# Side-chain requirements of a nanobody against a Clostridiaceae PqqD family chaperone

An exposed strand presents a binder with a mixed chemical problem: its backbone needs hydrogen-bond partners once water is displaced, while its aliphatic side chains need nonpolar cover. On the target studied here, a PqqD family peptide modification chaperone from Clostridiaceae, such a strand lay among loops and helices carrying both acidic and basic residues. All structures and outcomes below came from computational prediction, and binding was never measured.

Target sequence: MIKDTQYILNPDYELRRLQNQLVLTEKNSANTNSELILLNSTGELIIENLLSKKNFKELLTIVSKAFNIQSDLILDDMNSFINNLLSKNIIIKIEK

Starting nanobody: QVQLQESGGGLVQAGGSLRLSCAASGRTFRRANTGWFRQAPGKEREFVATIFSSDGKTYYTDSVKGRFTISRDNAKNTVYLQMNSLKPDDTAVYYCAASENGGRFSVNPNDQDYWGQGTQVTVSS

Residues were numbered sequentially along each chain, without an antibody scheme. In the starting model, the binder's CDR3 loop paired backbone to backbone with target Leu36, Leu38 and Asn40, while CDR2 covered target Gln21 and the stretch from Leu38 to Glu44. Each mutant carried swaps in the binder and was compared with the template, the best design up to that point.

1. Y59N reduced predicted binding. Binder Tyr59, in CDR2, had rested against target Gln21 and Leu38 and hydrogen-bonded to the backbone of Leu22 and Leu39. Asparagine bonded to Gln21 and still touched Leu38, but seemed too short to reach those backbone groups. Binder Thr58 also lost its bond to Gln21.

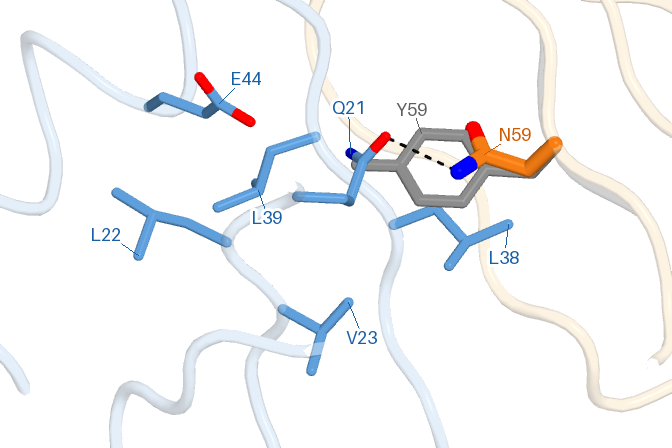
Y59N beside target Gln21, Leu22, Leu38 and Leu39, with the old side chain gray, the new one orange and target residues blue. Dashes in these pictures mark polar contacts in a single prediction; the text follows the consensus of the predictions, so the two can differ.

2. R104G with S106G scored far below the template. In CDR3, Arg104 had lain against target Ile37, Phe81 and Ile90 and bonded to Asn84, whereas Ser106 only grazed the target. The mutant could not be placed reliably. Lost packing and a more flexible loop were both plausible causes.

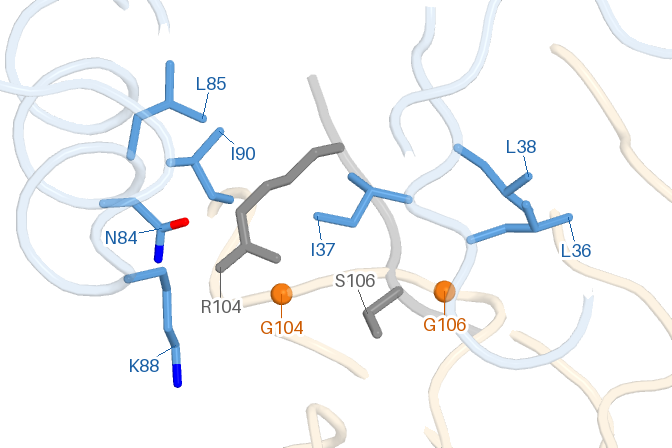
R104G and S106G laid onto the template's pose, near target Leu36, Ile37, Asn84 and Ile90.

3. Y59D with D111S came out behind. Like asparagine, aspartate at position 59 bonded to target Gln21 but gave up the tyrosine's backbone bonds, while Ser111 in CDR3 lost a faint contact with target Lys88. The salt bridge from binder Lys57 to target Glu44 also disappeared. The resemblance to the first mutant cast suspicion on position 59, although the swaps were not separated.

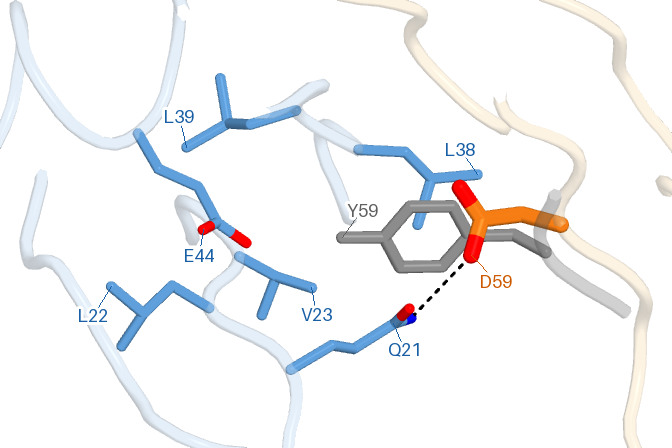
Y59D among target Gln21, Leu38, Leu39 and Glu44.

4. S54N left predicted binding essentially unchanged. Serine and asparagine at this CDR2 position each hydrogen-bonded to target Asn40, so either small polar group appeared adequate. The template kept serine.

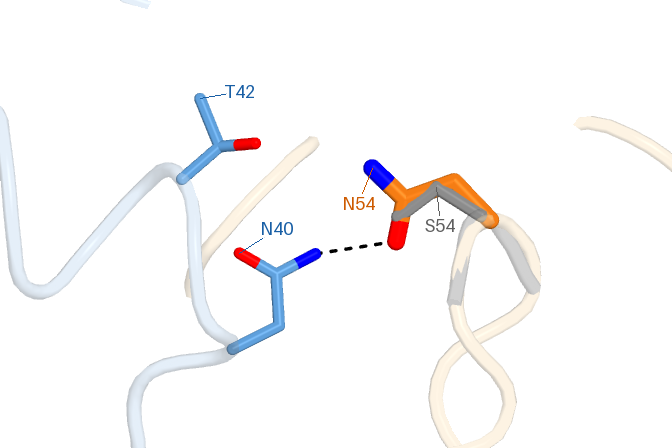
S54N next to target Asn40 and Thr42.

5. F52Y with T58S was markedly inferior by the score. In CDR2, Phe52 had covered target Leu38, Leu39 and Asn40, and the backbone of binder Thr58 had bonded to target Gln21. An added hydroxyl may have crowded the ring's seat, but with no dependable model of the complex, neither swap could be singled out.

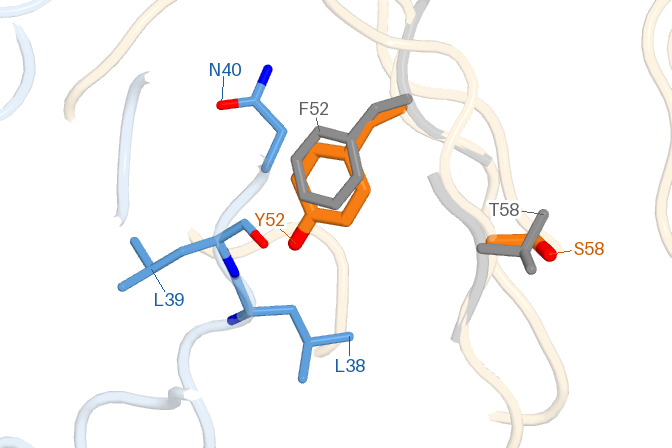
F52Y and T58S superimposed on the template's pose, with target Leu38, Leu39 and Asn40.

6. R104Y with V107T improved predicted binding, and both CDR3 swaps entered the template. Binder Arg104 had held a positive charge near target Lys88. Tyrosine removed that charge, kept the packing against Ile37, Phe81 and Ile90, and extended it to Asn84 and Leu85, although the hydrogen bond to Asn84 was lost. Binder Thr107, similar in shape to valine, still touched target Leu36 and Leu38 while adding hydrogen bonds to the backbone of Ser34 and Leu36. A ring on a largely nonpolar patch and a hydroxyl beside exposed backbone could each have contributed.

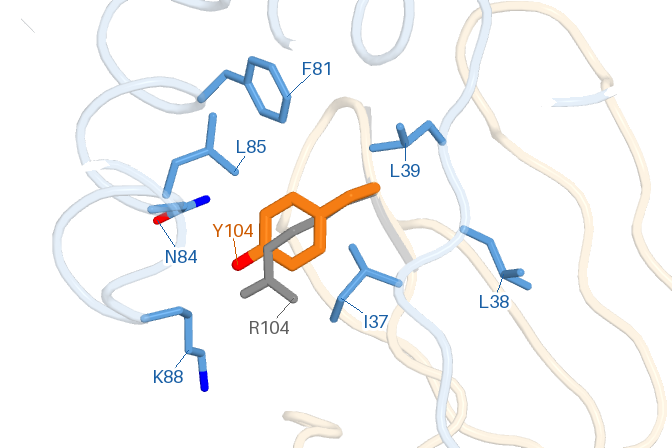
R104Y among target Ile37, Phe81, Asn84, Leu85 and Lys88.

7. N101K with D111E came out ahead, and this CDR3 pair was carried forward. Binder Lys101, like the asparagine before it, only brushed target Phe81 and Asn84. Binder Glu111, one methylene longer than aspartate, turned a marginal contact with target Lys88 into a salt bridge. That was the most evident explanation, though it was not isolated, and new hydrogen bonds also appeared elsewhere, including one from binder Ser106 to target Glu35.

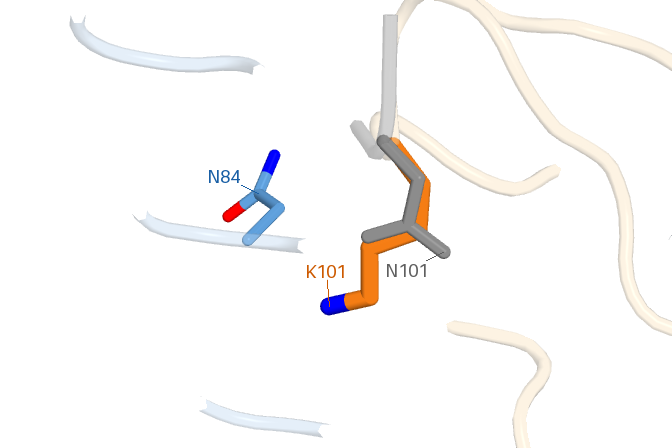
N101K beside target Asn84.

8. T107I greatly reduced predicted binding. Isoleucine preserved the main-chain pairing with target Leu36 and the packing against Leu36 and Leu38, but could not replace threonine's side-chain bond to the Leu36 backbone. Losing the hydroxyl while adding bulk probably accounted for the cost.

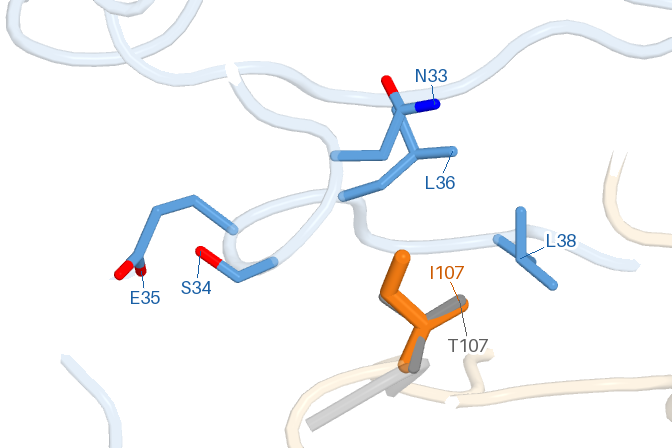
T107I near target Ser34, Glu35, Leu36 and Leu38.

9. S106P fell far behind in the prediction. Binder Ser106 had bonded to target Glu35 and sat between two CDR3 residues paired with the target's backbone. No trustworthy pose emerged for the mutant. Proline lacks the hydroxyl and restricts the main chain, which may have disrupted that pairing.

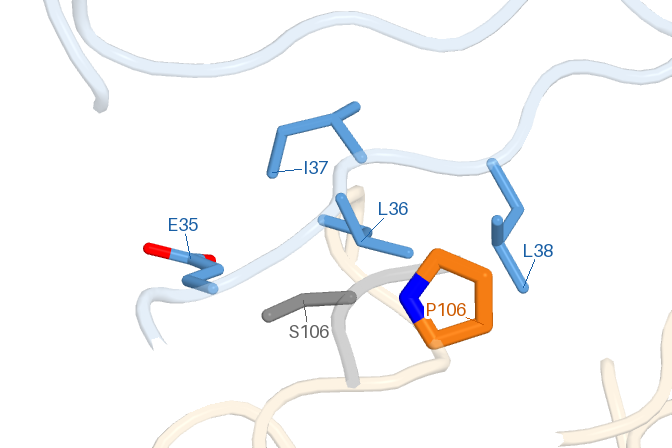
S106P overlaid on the template's pose, alongside target Glu35, Leu36, Ile37 and Leu38.

10. Y104F scored below the template. Phenylalanine retained all of the tyrosine's packing partners and added target Ile90, so the local contacts did not explain the result. Farther away, binder Lys57 lost its bond to the target's Leu39 backbone and binder Tyr59 left target Val23, suggesting a small shift in the pose.

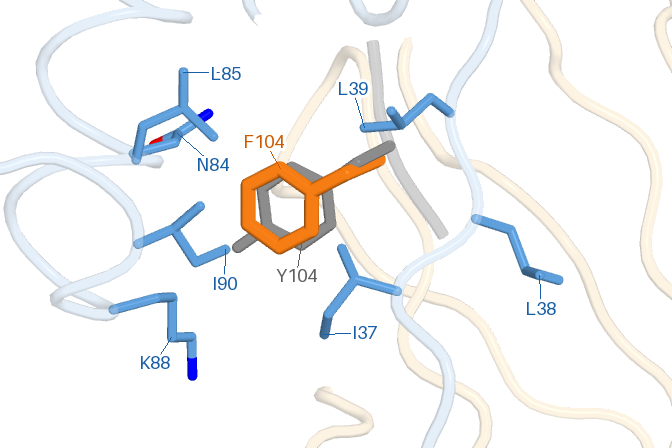
Y104F among target Ile37, Asn84, Leu85, Lys88 and Ile90.

11. R31K scored about level with the template and was not retained. Arg31, in CDR1, had formed a salt bridge with target Asp77, which lysine scarcely reached. That bridge therefore seemed to contribute little.

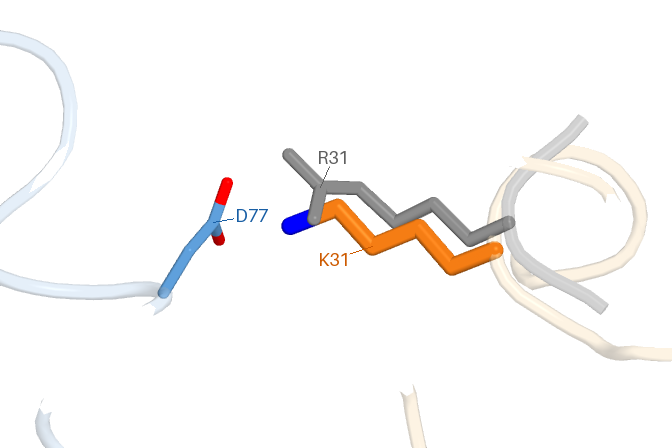
R31K opposite target Asp77.

12. K57H with T107M was far inferior by the score. In CDR2, histidine stayed against target Asn40 but lost lysine's salt bridge to Glu44 and its bond to the Leu39 backbone. Binder Met107 reached target Asn33 but offered no hydroxyl to the Leu36 backbone. Each swap removed polar interactions, and both may have been costly.

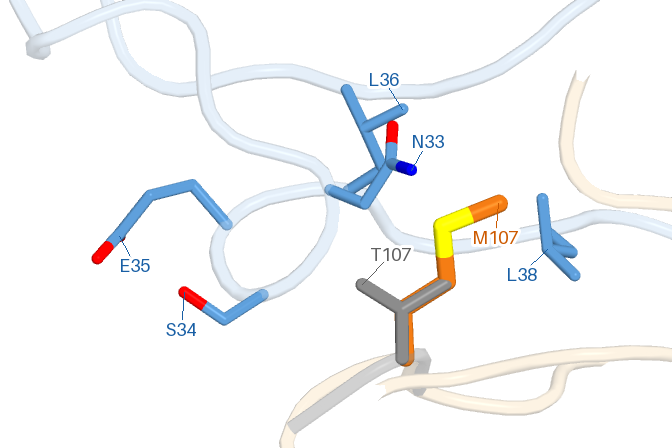
T107M beside target Asn33, Leu36 and Leu38.

13. K57D with E111F sharply reduced predicted binding. Binder Asp57 only skimmed target Asn40 and Ser41, and had the same charge as Glu44, the lysine's former partner. Binder Phe111 leaned on target Lys88 without offering it a countercharge. The loss of both salt bridges was a likely cause.

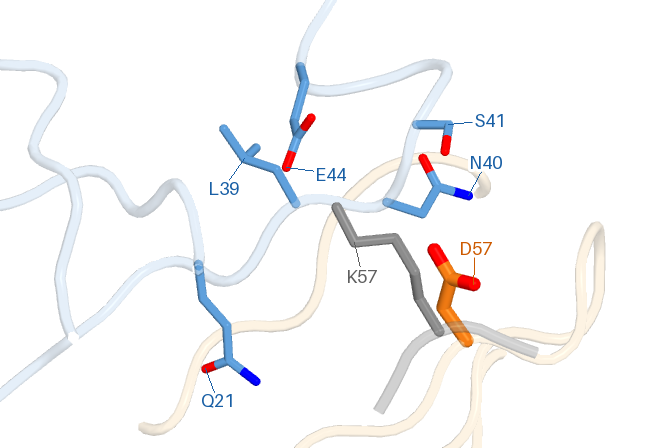
K57D near target Asn40, Ser41 and Glu44.

14. D55V with N108D came out behind the template. Asp55, in CDR2, had hydrogen-bonded to both the backbone and side chain of target Ser41, with which nonpolar valine made almost no contact. Asp108, in CDR3, still touched target Glu35 but now set one acid beside another. Either the missing bonds or the repulsion could have been responsible.

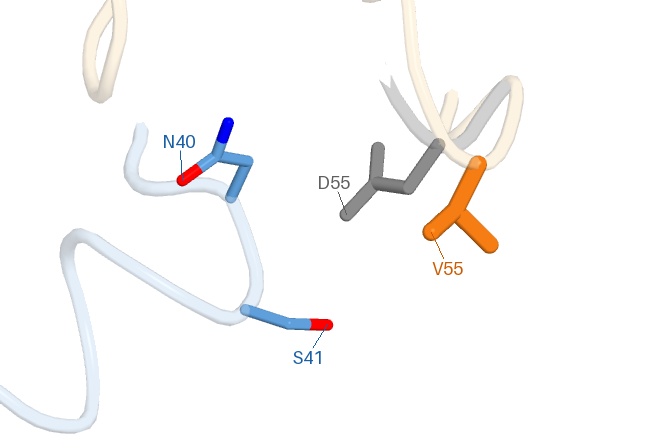
D55V next to target Asn40 and Ser41.

15. K57R with T107V was inferior by the score. Binder Arg57 maintained the bridge to target Glu44 and the bond to the Leu39 backbone, though it no longer touched Gln21. Binder Val107 matched threonine in size but lacked its side-chain bond to the backbone of target Leu36, making it the likelier source of the loss.

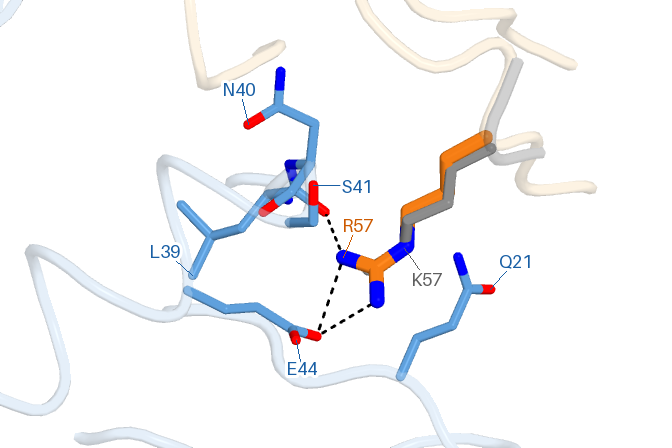
K57R with target Gln21, Leu39, Asn40 and Glu44.

16. F52L with S106D reduced predicted binding. Binder Leu52 kept contact with target Asn40 but no longer covered Leu38 and Leu39 as the broader ring had. Binder Asp106 exchanged serine's hydrogen bond to target Glu35 for a close approach of like charges. Both changes looked unfavorable, and their shares remained unresolved.

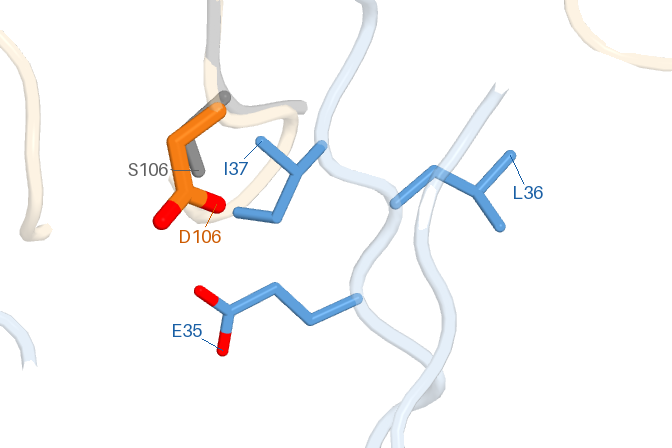
S106D beside target Glu35, Leu36 and Ile37.

17. T107R scored far below the template. Main-chain pairing with target Leu36 survived, as did packing against Leu36 and Leu38, but threonine's side-chain bond did not. Although arginine is rich in hydrogen-bond donors, they presumably lay too far out to serve the adjacent backbone.

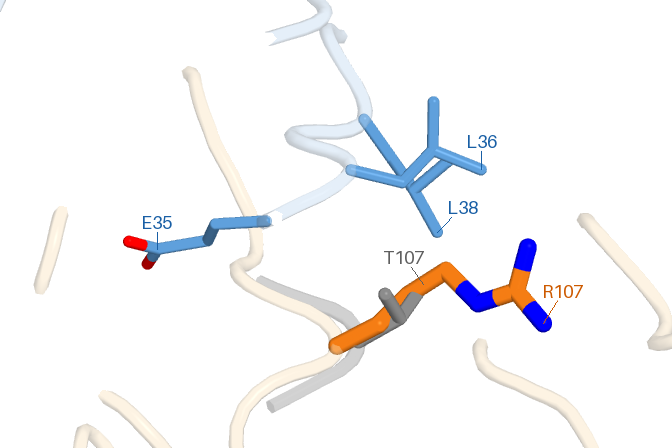
T107R near target Glu35, Leu36 and Leu38.

18. T107W came out far behind in the prediction. Where threonine had fitted against target Leu36 and Leu38, tryptophan yielded no reliable arrangement of the complex. Its contacts were thus unknown, but the outcome agreed with those for the other large residues at this position.

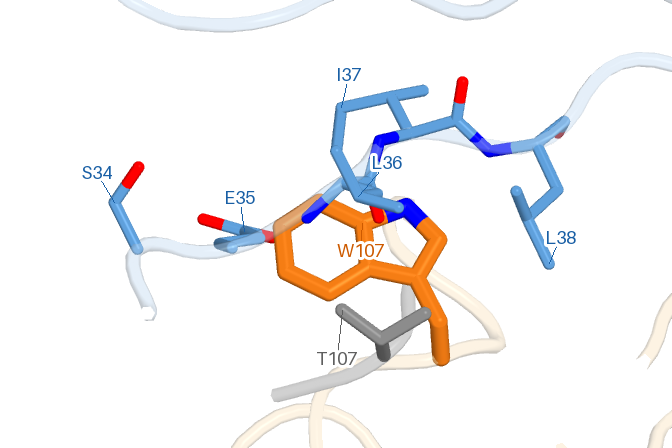
T107W placed on the template's pose, with target Ser34, Glu35, Leu36 and Leu38.

19. K57R, this time alone, improved predicted binding and joined the template. Arginine kept the bridge to target Glu44, the bond to the Leu39 backbone and the contact with Asn40, while trading Gln21 for Ser41. The backbone of binder Lys101 also gained a bond to target Asn84. The broad guanidinium group may have suited this polar surface better than lysine's amine. Since mutant 15 differed from this one only by T107V, its deficit could now be assigned to valine.

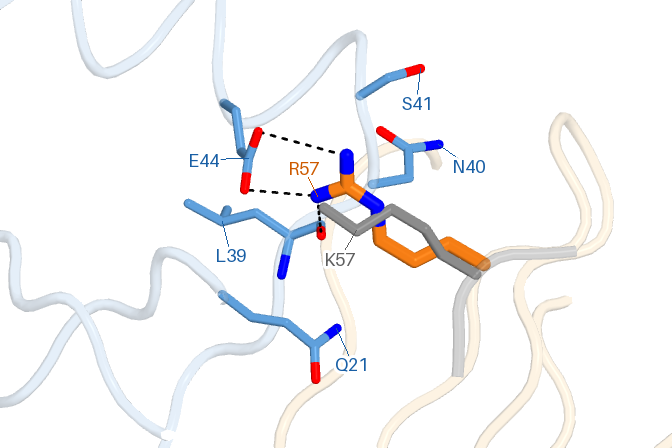
K57R among target Leu39, Asn40, Ser41 and Glu44.

The best design overall was mutant 19, which combined K57R, N101K, R104Y, V107T and D111E. It scored far above the starting nanobody, and its interface was predicted with confidence.

Final sequence: QVQLQESGGGLVQAGGSLRLSCAASGRTFRRANTGWFRQAPGKEREFVATIFSSDGRTYYTDSVKGRFTISRDNAKNTVYLQMNSLKPDDTAVYYCAASEKGGYFSTNPNEQDYWGQGTQVTVSS

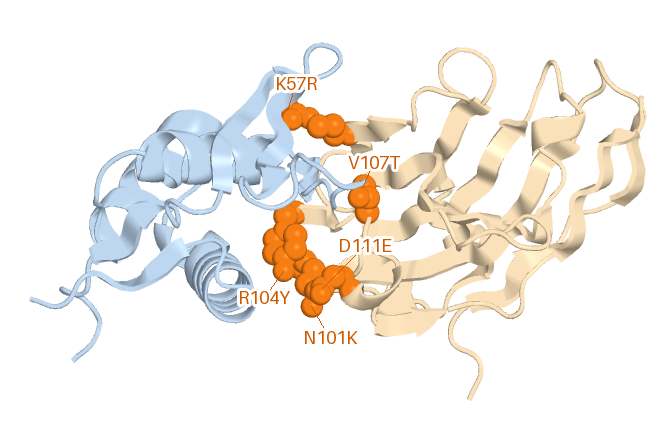
The whole final complex, with the target pale blue, the binder pale orange and side chains that differ from the start as orange spheres.

The predictions favored a CDR3 that paired with the target's backbone through binder Gly103, Phe105 and Thr107. Position 107 showed the clearest preference, for a compact side chain with a hydroxyl able to bond to the backbone of target Leu36. Valine was inferior, and every mutant with a larger residue there was far inferior. At binder position 104, tyrosine covered the patch around target Ile37, Phe81 and Leu85 and was preferred to phenylalanine. In CDR2, the models supported keeping the aromatic Phe52 and Tyr59 over target Leu38, although position 52 was only changed in paired swaps.

Around this core, the predictions favored complementary charge: arginine at binder position 57 facing target Glu44 and, on evidence from paired swaps, glutamate at 111 facing target Lys88. Binder Asp55 and Ser106 appeared worth keeping as hydrogen-bond partners for target Ser41 and Glu35, while binder positions 31 and 54 tolerated conservative changes. The features to avoid, as judged by the lower-scoring mutants, were bulk at 107, short polar residues at 59, acids close to target Glu35 or Glu44, and new glycines or proline in the backbone-paired stretch of CDR3.